The target is a DUF4168 domain-containing protein from Flavobacteriales.

Target sequence: MKNIVFILVALITLNAFAQTDDAYTKNVKKALELYKGSPSLDLIAKDAFAKVPQNKMSNPELQKALTNAKNNAYADAISRFKEHFTADEMAEIVKDLSVKKESYSGTTNNFTRQWGISQRKYITEINELYKKFQQ

Starting minibinder sequence: DEEEAKALVKEFDKLMDSGKLSDEDKDDGRAWFELAEAYYNEVGSMSMYIFILKMAVNFLKFMAQ

Backbone model:
Amino acid sequence: MKNIVFILVALITLNAFAQTDDAYTKNVKKALELYKGSPSLDLIAKDAFAKVPQNKMSNPELQKALTNAKNNAYADAISRFKEHFTADEMAEIVKDLSVKKESYSGTTNNFTRQWGISQRKYITEINELYKKFQQ
Amino acid sequence: DEEEAKALVKEFDKLMDSGKLSDEDKDDGRAWFELAEAYYNEVGSMSMYIFILKMAVNFLKFMAQ
């Protein structure tokens, strides 16, 4: 069922979150994996650069900038979540998202809203990178 | 393609008018939609425009459940 791509993405994400090494961050990662309202940050970047030739995509400055954009988005999201959700609330968001439902809690809805703010900042940064490097 | 983008805009408008969204959810939906428009106007990528429109529609569907 699992494939190497999922394992590698999870390992990279876990290493970034493991630098903080707390239960809150682990639950944030779980909630983001369970949330199906939007694609992952990696998929967003892939789609934004879909028409850019592979030789330009291999540019190490671009790859570093894409990694930084992703790290900035997660840092922004963690900061937003800590302002809005206690550890217990984050655990409840994970539980709520673990089951397919017709209606989710107001806390879970606020989680998707806060994540959306960080995602929109990320997409804005990706757009700037596209303009800079697509030439 | 352009037809897909038009369909997504129609679906977005339908969800915004559904009566199932709070004002705050509508504000977030508009933020997604405006980002799609800004991205398209600046970059001209139809594929990314459609992608962001899909994010807007998927968000509204999630909130309207």

All structures and binding outcomes described here are computed predictions, and none is a laboratory measurement.

## Candidate 1: W32→M

In the binder's second helix, W32 lies against target residues G116, Q119, R120 and I123. Replacing it with methionine is predicted to impair binding.

The variant cannot be placed on the target with confidence, so its contacts are unknown. A flexible chain may be a poor substitute for a flat aromatic ring on this stretch of target helix. The starting design remains the current lead.

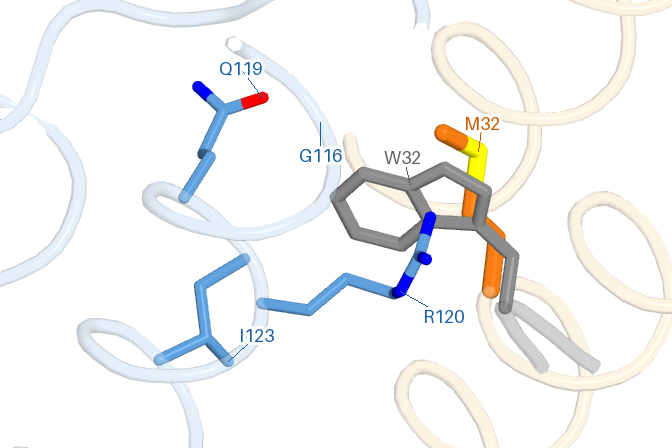
Binder edit W32→M beside target G116, Q119, R120 and I123, with the old side chain in gray, the new one in orange and target residues in blue. The close-ups each come from a single predicted structure, whose polar contacts are dashed; the text follows the consensus of the predictions, so the two can differ.

## Candidate 2: A31→E/Y39→F

Both edits fall in helix 2, where A31 touches the target's R120 and Y39 meets its I123 and N127. Predicted binding is essentially unchanged, and neither edit is kept.

E31 forms a salt bridge with R120, while F39 holds on to I123 but loses N127. The effects may cancel, or both may be small. An added salt bridge does not guarantee a better design.

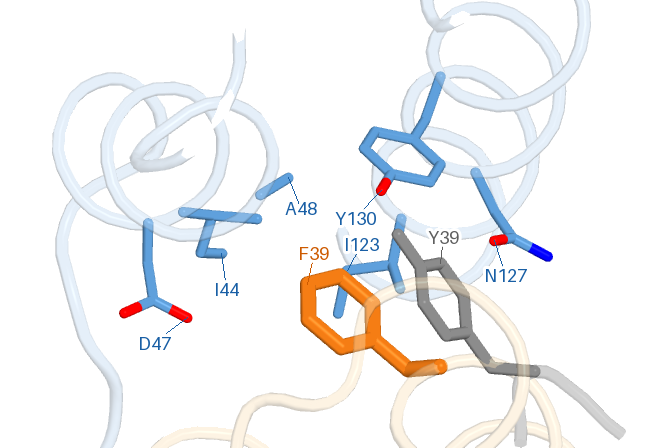
Binder edit Y39→F with target I44, D47, A48, I123, N127 and Y130.

## Candidate 3: Q65→R

Q65, the binder's last residue, rests against the target's E102. Arginine here makes no appreciable difference to predicted binding, so the current lead stands.

R65 contacts the target's Y104 and makes no salt bridge with E102, and the binder's M55 loses touch with target I44. A chain end is often mobile, which may limit what it can contribute.

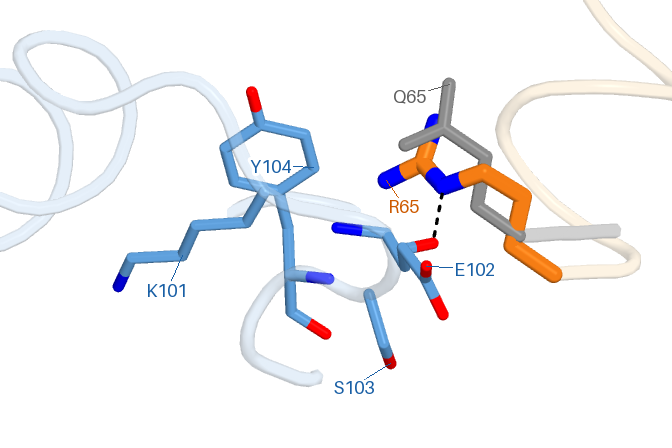
Binder edit Q65→R near target K101, E102, S103 and Y104.

## Candidate 4: E24→Y/M48→V

E24, in helix 2, lies against the target's R113 and forms a salt bridge with it. M48, in helix 3, covers target D47 and A48. Together the edits are predicted to destabilize the complex, and they are dropped.

Y24 still touches R113 but cannot pair with its charge, and V48 only grazes target A48 and N127. The binder's E42, V43 and F51 also lose contacts with target N127, Y130 and P39, respectively. Short, branched valine may fit poorly here, although either edit could be responsible.

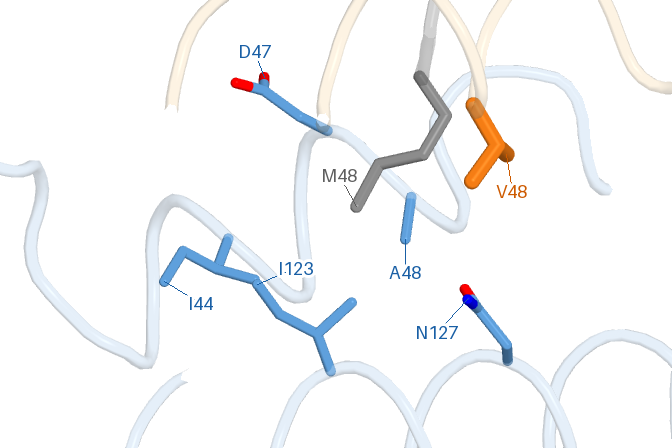
Binder edit M48→V with target I44, D47, A48, I123 and N127.

## Candidate 5: W32→E

The tryptophan that covers target G116, Q119, R120 and I123 now becomes glutamate. The edit is predicted to impair binding and is not kept.

E32 makes a salt bridge with R120, but the binder's D28 loses its own bridge to that arginine. The new charge seems merely to replace an existing partner, at the price of an aromatic ring. Fresh contacts from binder helix 3 to target G37, S38 and I44 do not appear to compensate.

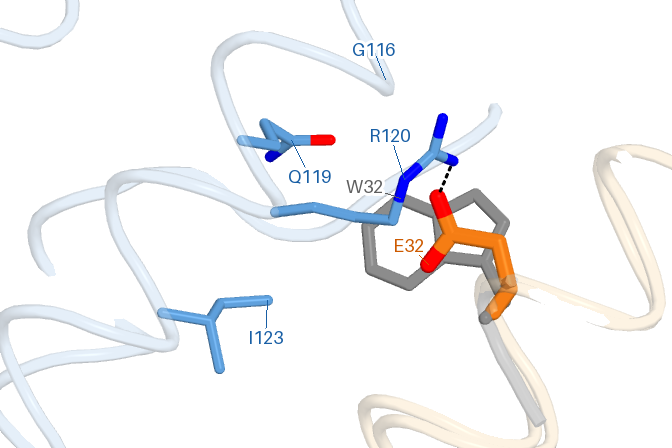
Binder edit W32→E with target G116, Q119, R120 and I123.

## Candidate 6: E24→K

This edit reverses the charge of E24, a salt-bridge partner of the target's R113. The modelled complex is about as stable as before, and the current lead stays.

K24 still lies against R113, without the bridge. The binder's D25 and D28 also pair with that arginine, which probably makes E24 dispensable.

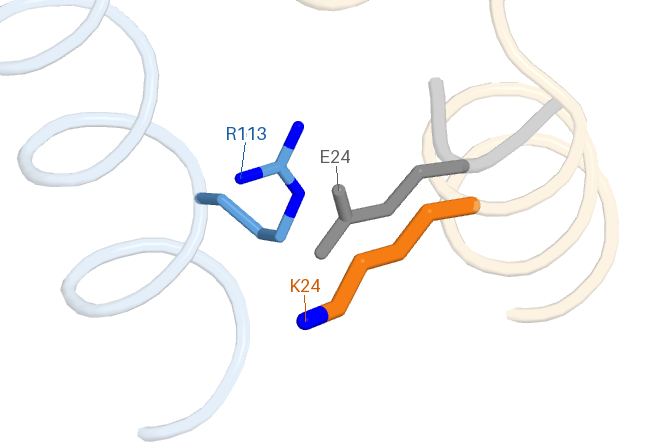
Binder edit E24→K beside target R113.

## Candidate 7: W32→Y/K54→Q

W32 spans the target's G116, Q119, R120 and I123, whereas K54, in helix 3, has no lasting contact with the target. This pair is predicted to stabilize the complex greatly, and the candidate becomes the current lead.

Y32 rests on R120 alone, and Q54 remains out of contact. Elsewhere, the binder's S47 gains a hydrogen bond to target D47, and its F51 reaches target L43. Unlike methionine or glutamate, tyrosine preserves an aromatic face, and its smaller size may let helix 3 settle differently. Removing the charge at position 54 could also matter, so neither edit can take the credit alone.

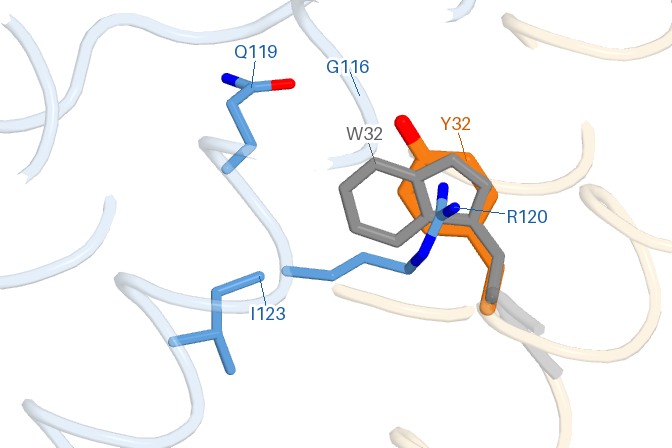
Binder edit W32→Y with target G116, Q119, R120 and I123.

## Candidate 8: A38→T/F62→K

A38, in helix 2, makes no consistent target contact. F62, near the end of helix 3, nestles among the target's Y35, L97, Y104, T108 and T112. Changing both is predicted to impair binding severely, and the candidate is discarded.

The binder adopts a different pose, with T38 brushing target R120 and I123 and K62 hardly reaching E102. Putting a charge in place of a ring in a largely nonpolar patch is the likelier cause, though threonine may also strain helix 2.

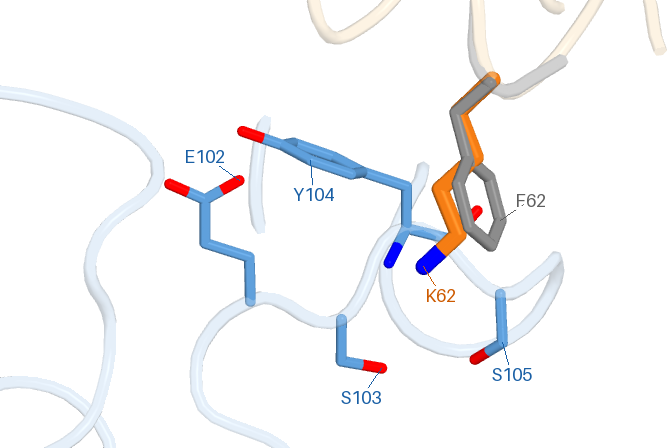
Binder edit F62→K with target E102, S103, Y104 and S105, the old binder superimposed on the new pose.

## Candidate 9: M48→N

M48 leans on the target's D47 and A48. With asparagine in its place, predicted binding stays about level, and the edit is not adopted.

N48 forms a hydrogen bond to D47, while the binder's S47 loses its bond to the same residue and its I52 leaves target I123. This looks like an even exchange, and suggests that position 48 need not be hydrophobic.

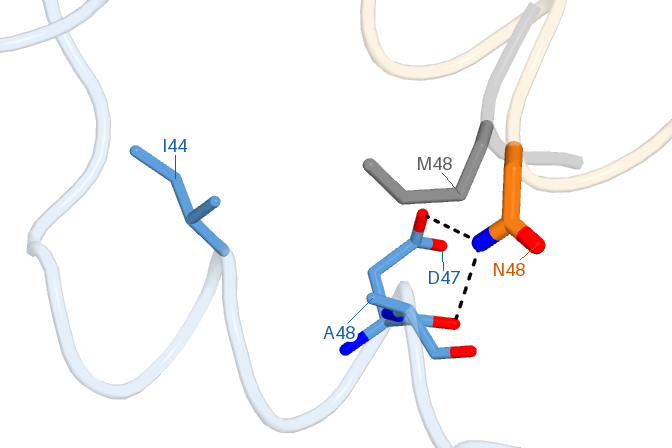
Binder edit M48→N with target I44, D47 and A48.

## Candidate 10: V43→F

V43, late in helix 2, sits against the target's Y130. Enlarging it to phenylalanine is predicted to destabilize the complex sharply, so valine stays.

The pose shifts, and F43 lands on target A48, I126 and N127. The binder's Y39 and S45 now hydrogen-bond to target D47, while its S47 loses that bond and Y39 leaves N127. The ring is probably too large for valine's place and finds room only by displacing the binder.

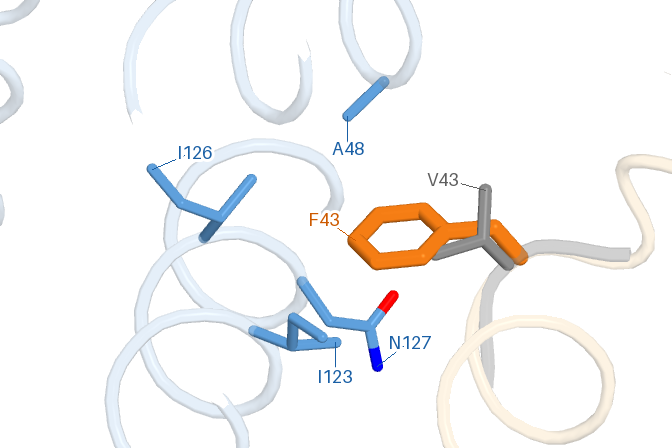
Binder edit V43→F with target A48, I123, I126 and N127, the old binder superimposed on the new pose.

## Candidate 11: L35→H/M63→K

L35, in the middle of helix 2, presses on target R120 and I123. M63, in helix 3, touches target N109. A large loss of binding is predicted for the pair, and both edits are rejected.

No reliable pose emerges. Histidine may disrupt nonpolar packing at the center of the interface, and lysine adds positive charge near the target's R113, but the two effects cannot be separated.

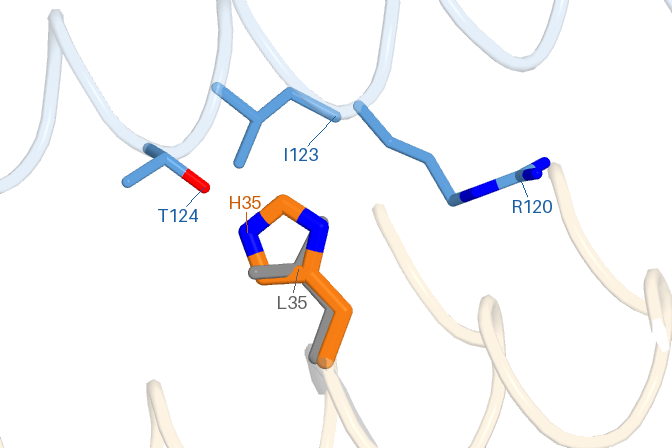
Binder edit L35→H with target R120, I123 and T124, the variant superimposed on the earlier design's pose.

## Candidate 12: E24→R/E42→Y

In the current lead, E24 touches target R113. At the other end of helix 2, E42 hydrogen-bonds to target N127 and forms a salt bridge with K131, despite the like charge of nearby E128. The edits are predicted to impair binding substantially and are left behind.

R24 brings a positive charge close to R113, and Y42 makes no stable target contact. The binder's D28 also stops packing against R113, and its I52 leaves I123. Since lysine was tolerated at position 24 in the starting design, losing E42's polar contacts is the stronger suspect, although repulsion between the arginines may contribute.

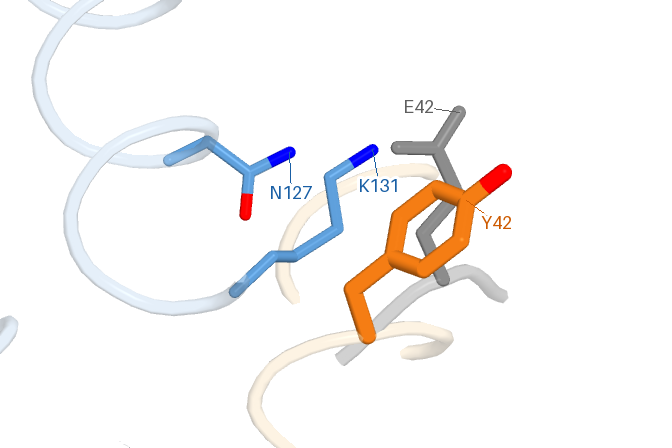
Binder edit E42→Y with target N127 and K131.

## Candidate 13: D25→E/M48→I

D25, in helix 2, forms a salt bridge with the target's R113, and M48 contacts its D47 and A48. Conservative as the edits look, they are predicted to destabilize the complex markedly. The current lead is retained.

E25 scarcely reaches R113, and I48 keeps only A48. The binder's S47 loses its hydrogen bond to D47 and its I52 loses I123, though E42 gains packing against target K131. Isoleucine, like valine, branches next to the backbone, which may not suit position 48. Neither was tried alone, however, and the lost salt bridge could matter as much.

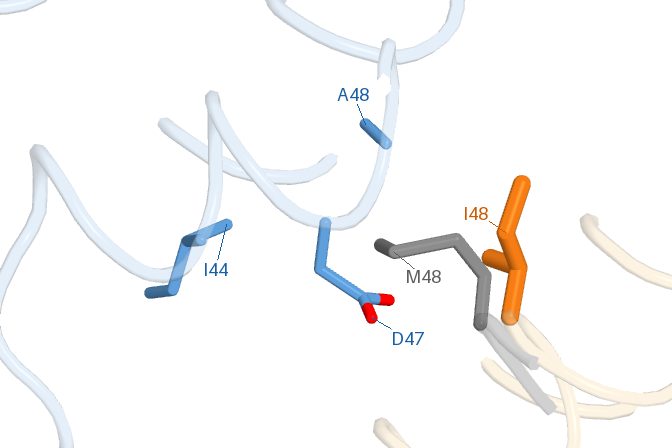
Binder edit M48→I with target I44, D47 and A48.

## Candidate 14: Y39→W

Y39 lies on the target's I123 and N127. Tryptophan at this position is predicted to improve binding greatly, making this candidate the current lead.

W39 keeps both contacts and extends to target A48, I126 and Y130. The binder's V43 gains target K131 and its F59 gains R113, while its E42 gives up the hydrogen bond to N127. The larger ring probably fills a mostly nonpolar hollow between target helices that tyrosine only partly occupied.

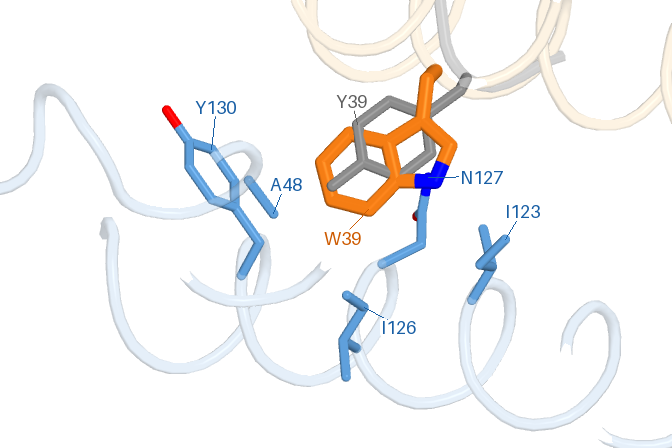
Binder edit Y39→W with target A48, I123, I126, N127 and Y130.

## Candidate 15: M55→Q

From helix 3, M55 reaches the target's P39, I44, Q119 and I123. Glutamine is similar in length but polar, and the swap is predicted to destabilize the complex. Methionine is kept.

Q55 only skims target G37, S38, P39 and Q119. The binder's Y32 gains a hydrogen bond to Q119, but its S47 loses the bond to D47 and its F51 leaves L43. An amide is likely a poor match for the two target isoleucines that methionine covered.

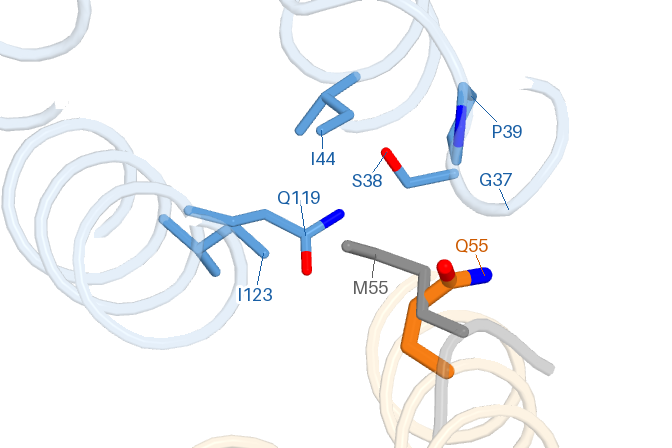
Binder edit M55→Q with target G37, S38, P39, I44, Q119 and I123.

## Candidate 16: D28→L

D28, in helix 2, touches the target's R113 and forms salt bridges with both R113 and R120. Leucine here is predicted to impair binding, so the edit is dropped.

L28 still touches R113, but the bridges are gone, and the binder's E24 loses its hold on R113 too. New contacts from binder Y32 to Q119 and from M63 to R113 seem insufficient. A site between two arginines appears to call for a negative charge.

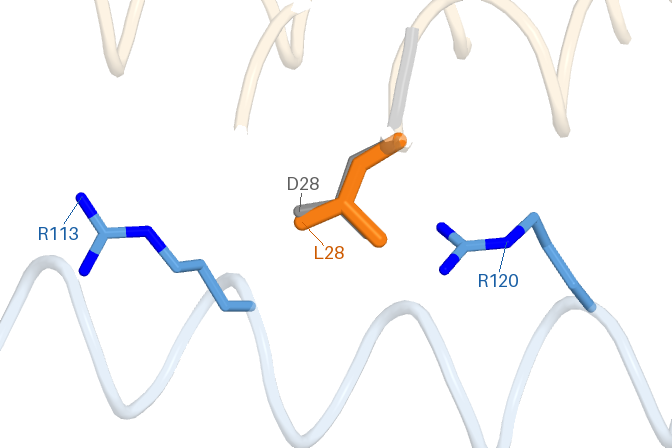
Binder edit D28→L with target R113 and R120.

## Candidate 17: W39→F

W39 contacts target A48, I123, I126, N127 and Y130. Trimming it to phenylalanine is predicted to destabilize the complex, and tryptophan stays.

F39 retains I123, I126 and N127 but falls short of A48 and Y130, while the binder's E42 regains its hydrogen bond to N127. Along with the tyrosine result, this suggests that the size of the ring matters here.

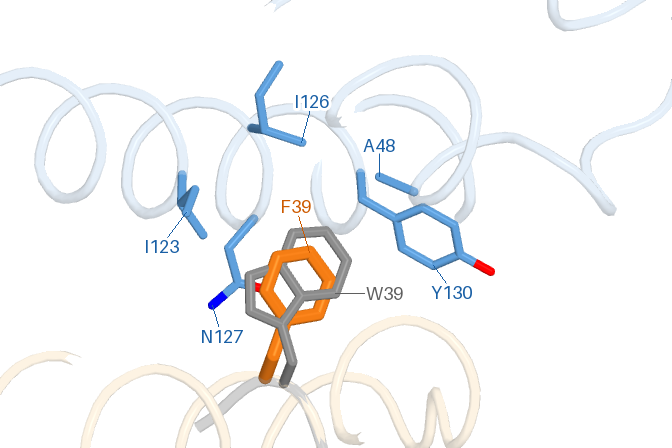
Binder edit W39→F with target A48, I123, I126, N127 and Y130.

## Candidate 18: S22→F

S22, in the loop before helix 2, makes only glancing contact with target R113. Phenylalanine leaves predicted binding much as it was and is not carried forward.

F22 finds no lasting partner on the target. The binder's Y32 gains a hydrogen bond to Q119, while its I52, F59 and F62 lose contact with I123, R113 and N109, respectively. The ring probably lies too far outside the interface to help.

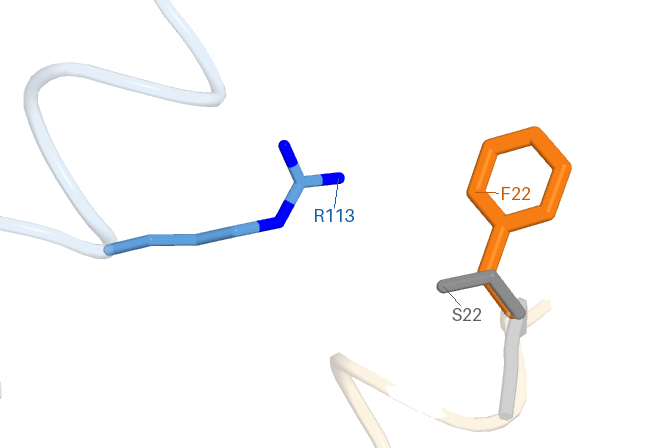
Binder edit S22→F near target R113.

## The final design

The best design is candidate 14, which carries W32→Y/Y39→W/K54→Q. It has a confidently modelled interface and is predicted to bind far better than the starting design.

Final sequence: DEEEAKALVKEFDKLMDSGKLSDEDKDDGRAYFELAEAWYNEVGSMSMYIFILQMAVNFLKFMAQ

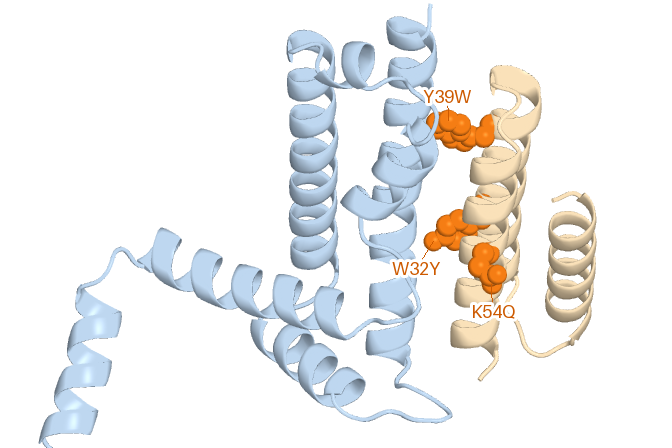
The whole final complex, with the target in pale blue, the binder in pale orange and the side chains that differ from the start as orange spheres.

## What this target wants

The predictions favor a nonpolar core around the target's I123. The clearest preference is for tryptophan at binder position 39, reaching target A48, I126 and Y130. Beside it, position 43 does better with valine than with a bulky ring, and position 55 needs a hydrophobic side chain against target P39, I44 and I123. Position 32 favors an aromatic ring on target R120, with tyrosine doing best in the company of Q54. The binder's L35 and F62 also look worth keeping, though each was changed only as part of a pair.

Around that core, the predictions favor acidic binder residues facing the target's basic ones: above all D28 between R113 and R120, and probably D25 at R113 and E42 at K131. Binder positions 22, 24 and 65 showed no predicted gain or loss from single edits, and position 48 accepts asparagine.

The changes to avoid are polar or charged side chains in the nonpolar patches, extra bulk at position 43, loss of the ring at 32 and possibly valine or isoleucine at 48. A new salt bridge or hydrogen bond offers little predicted benefit when it only displaces an existing one.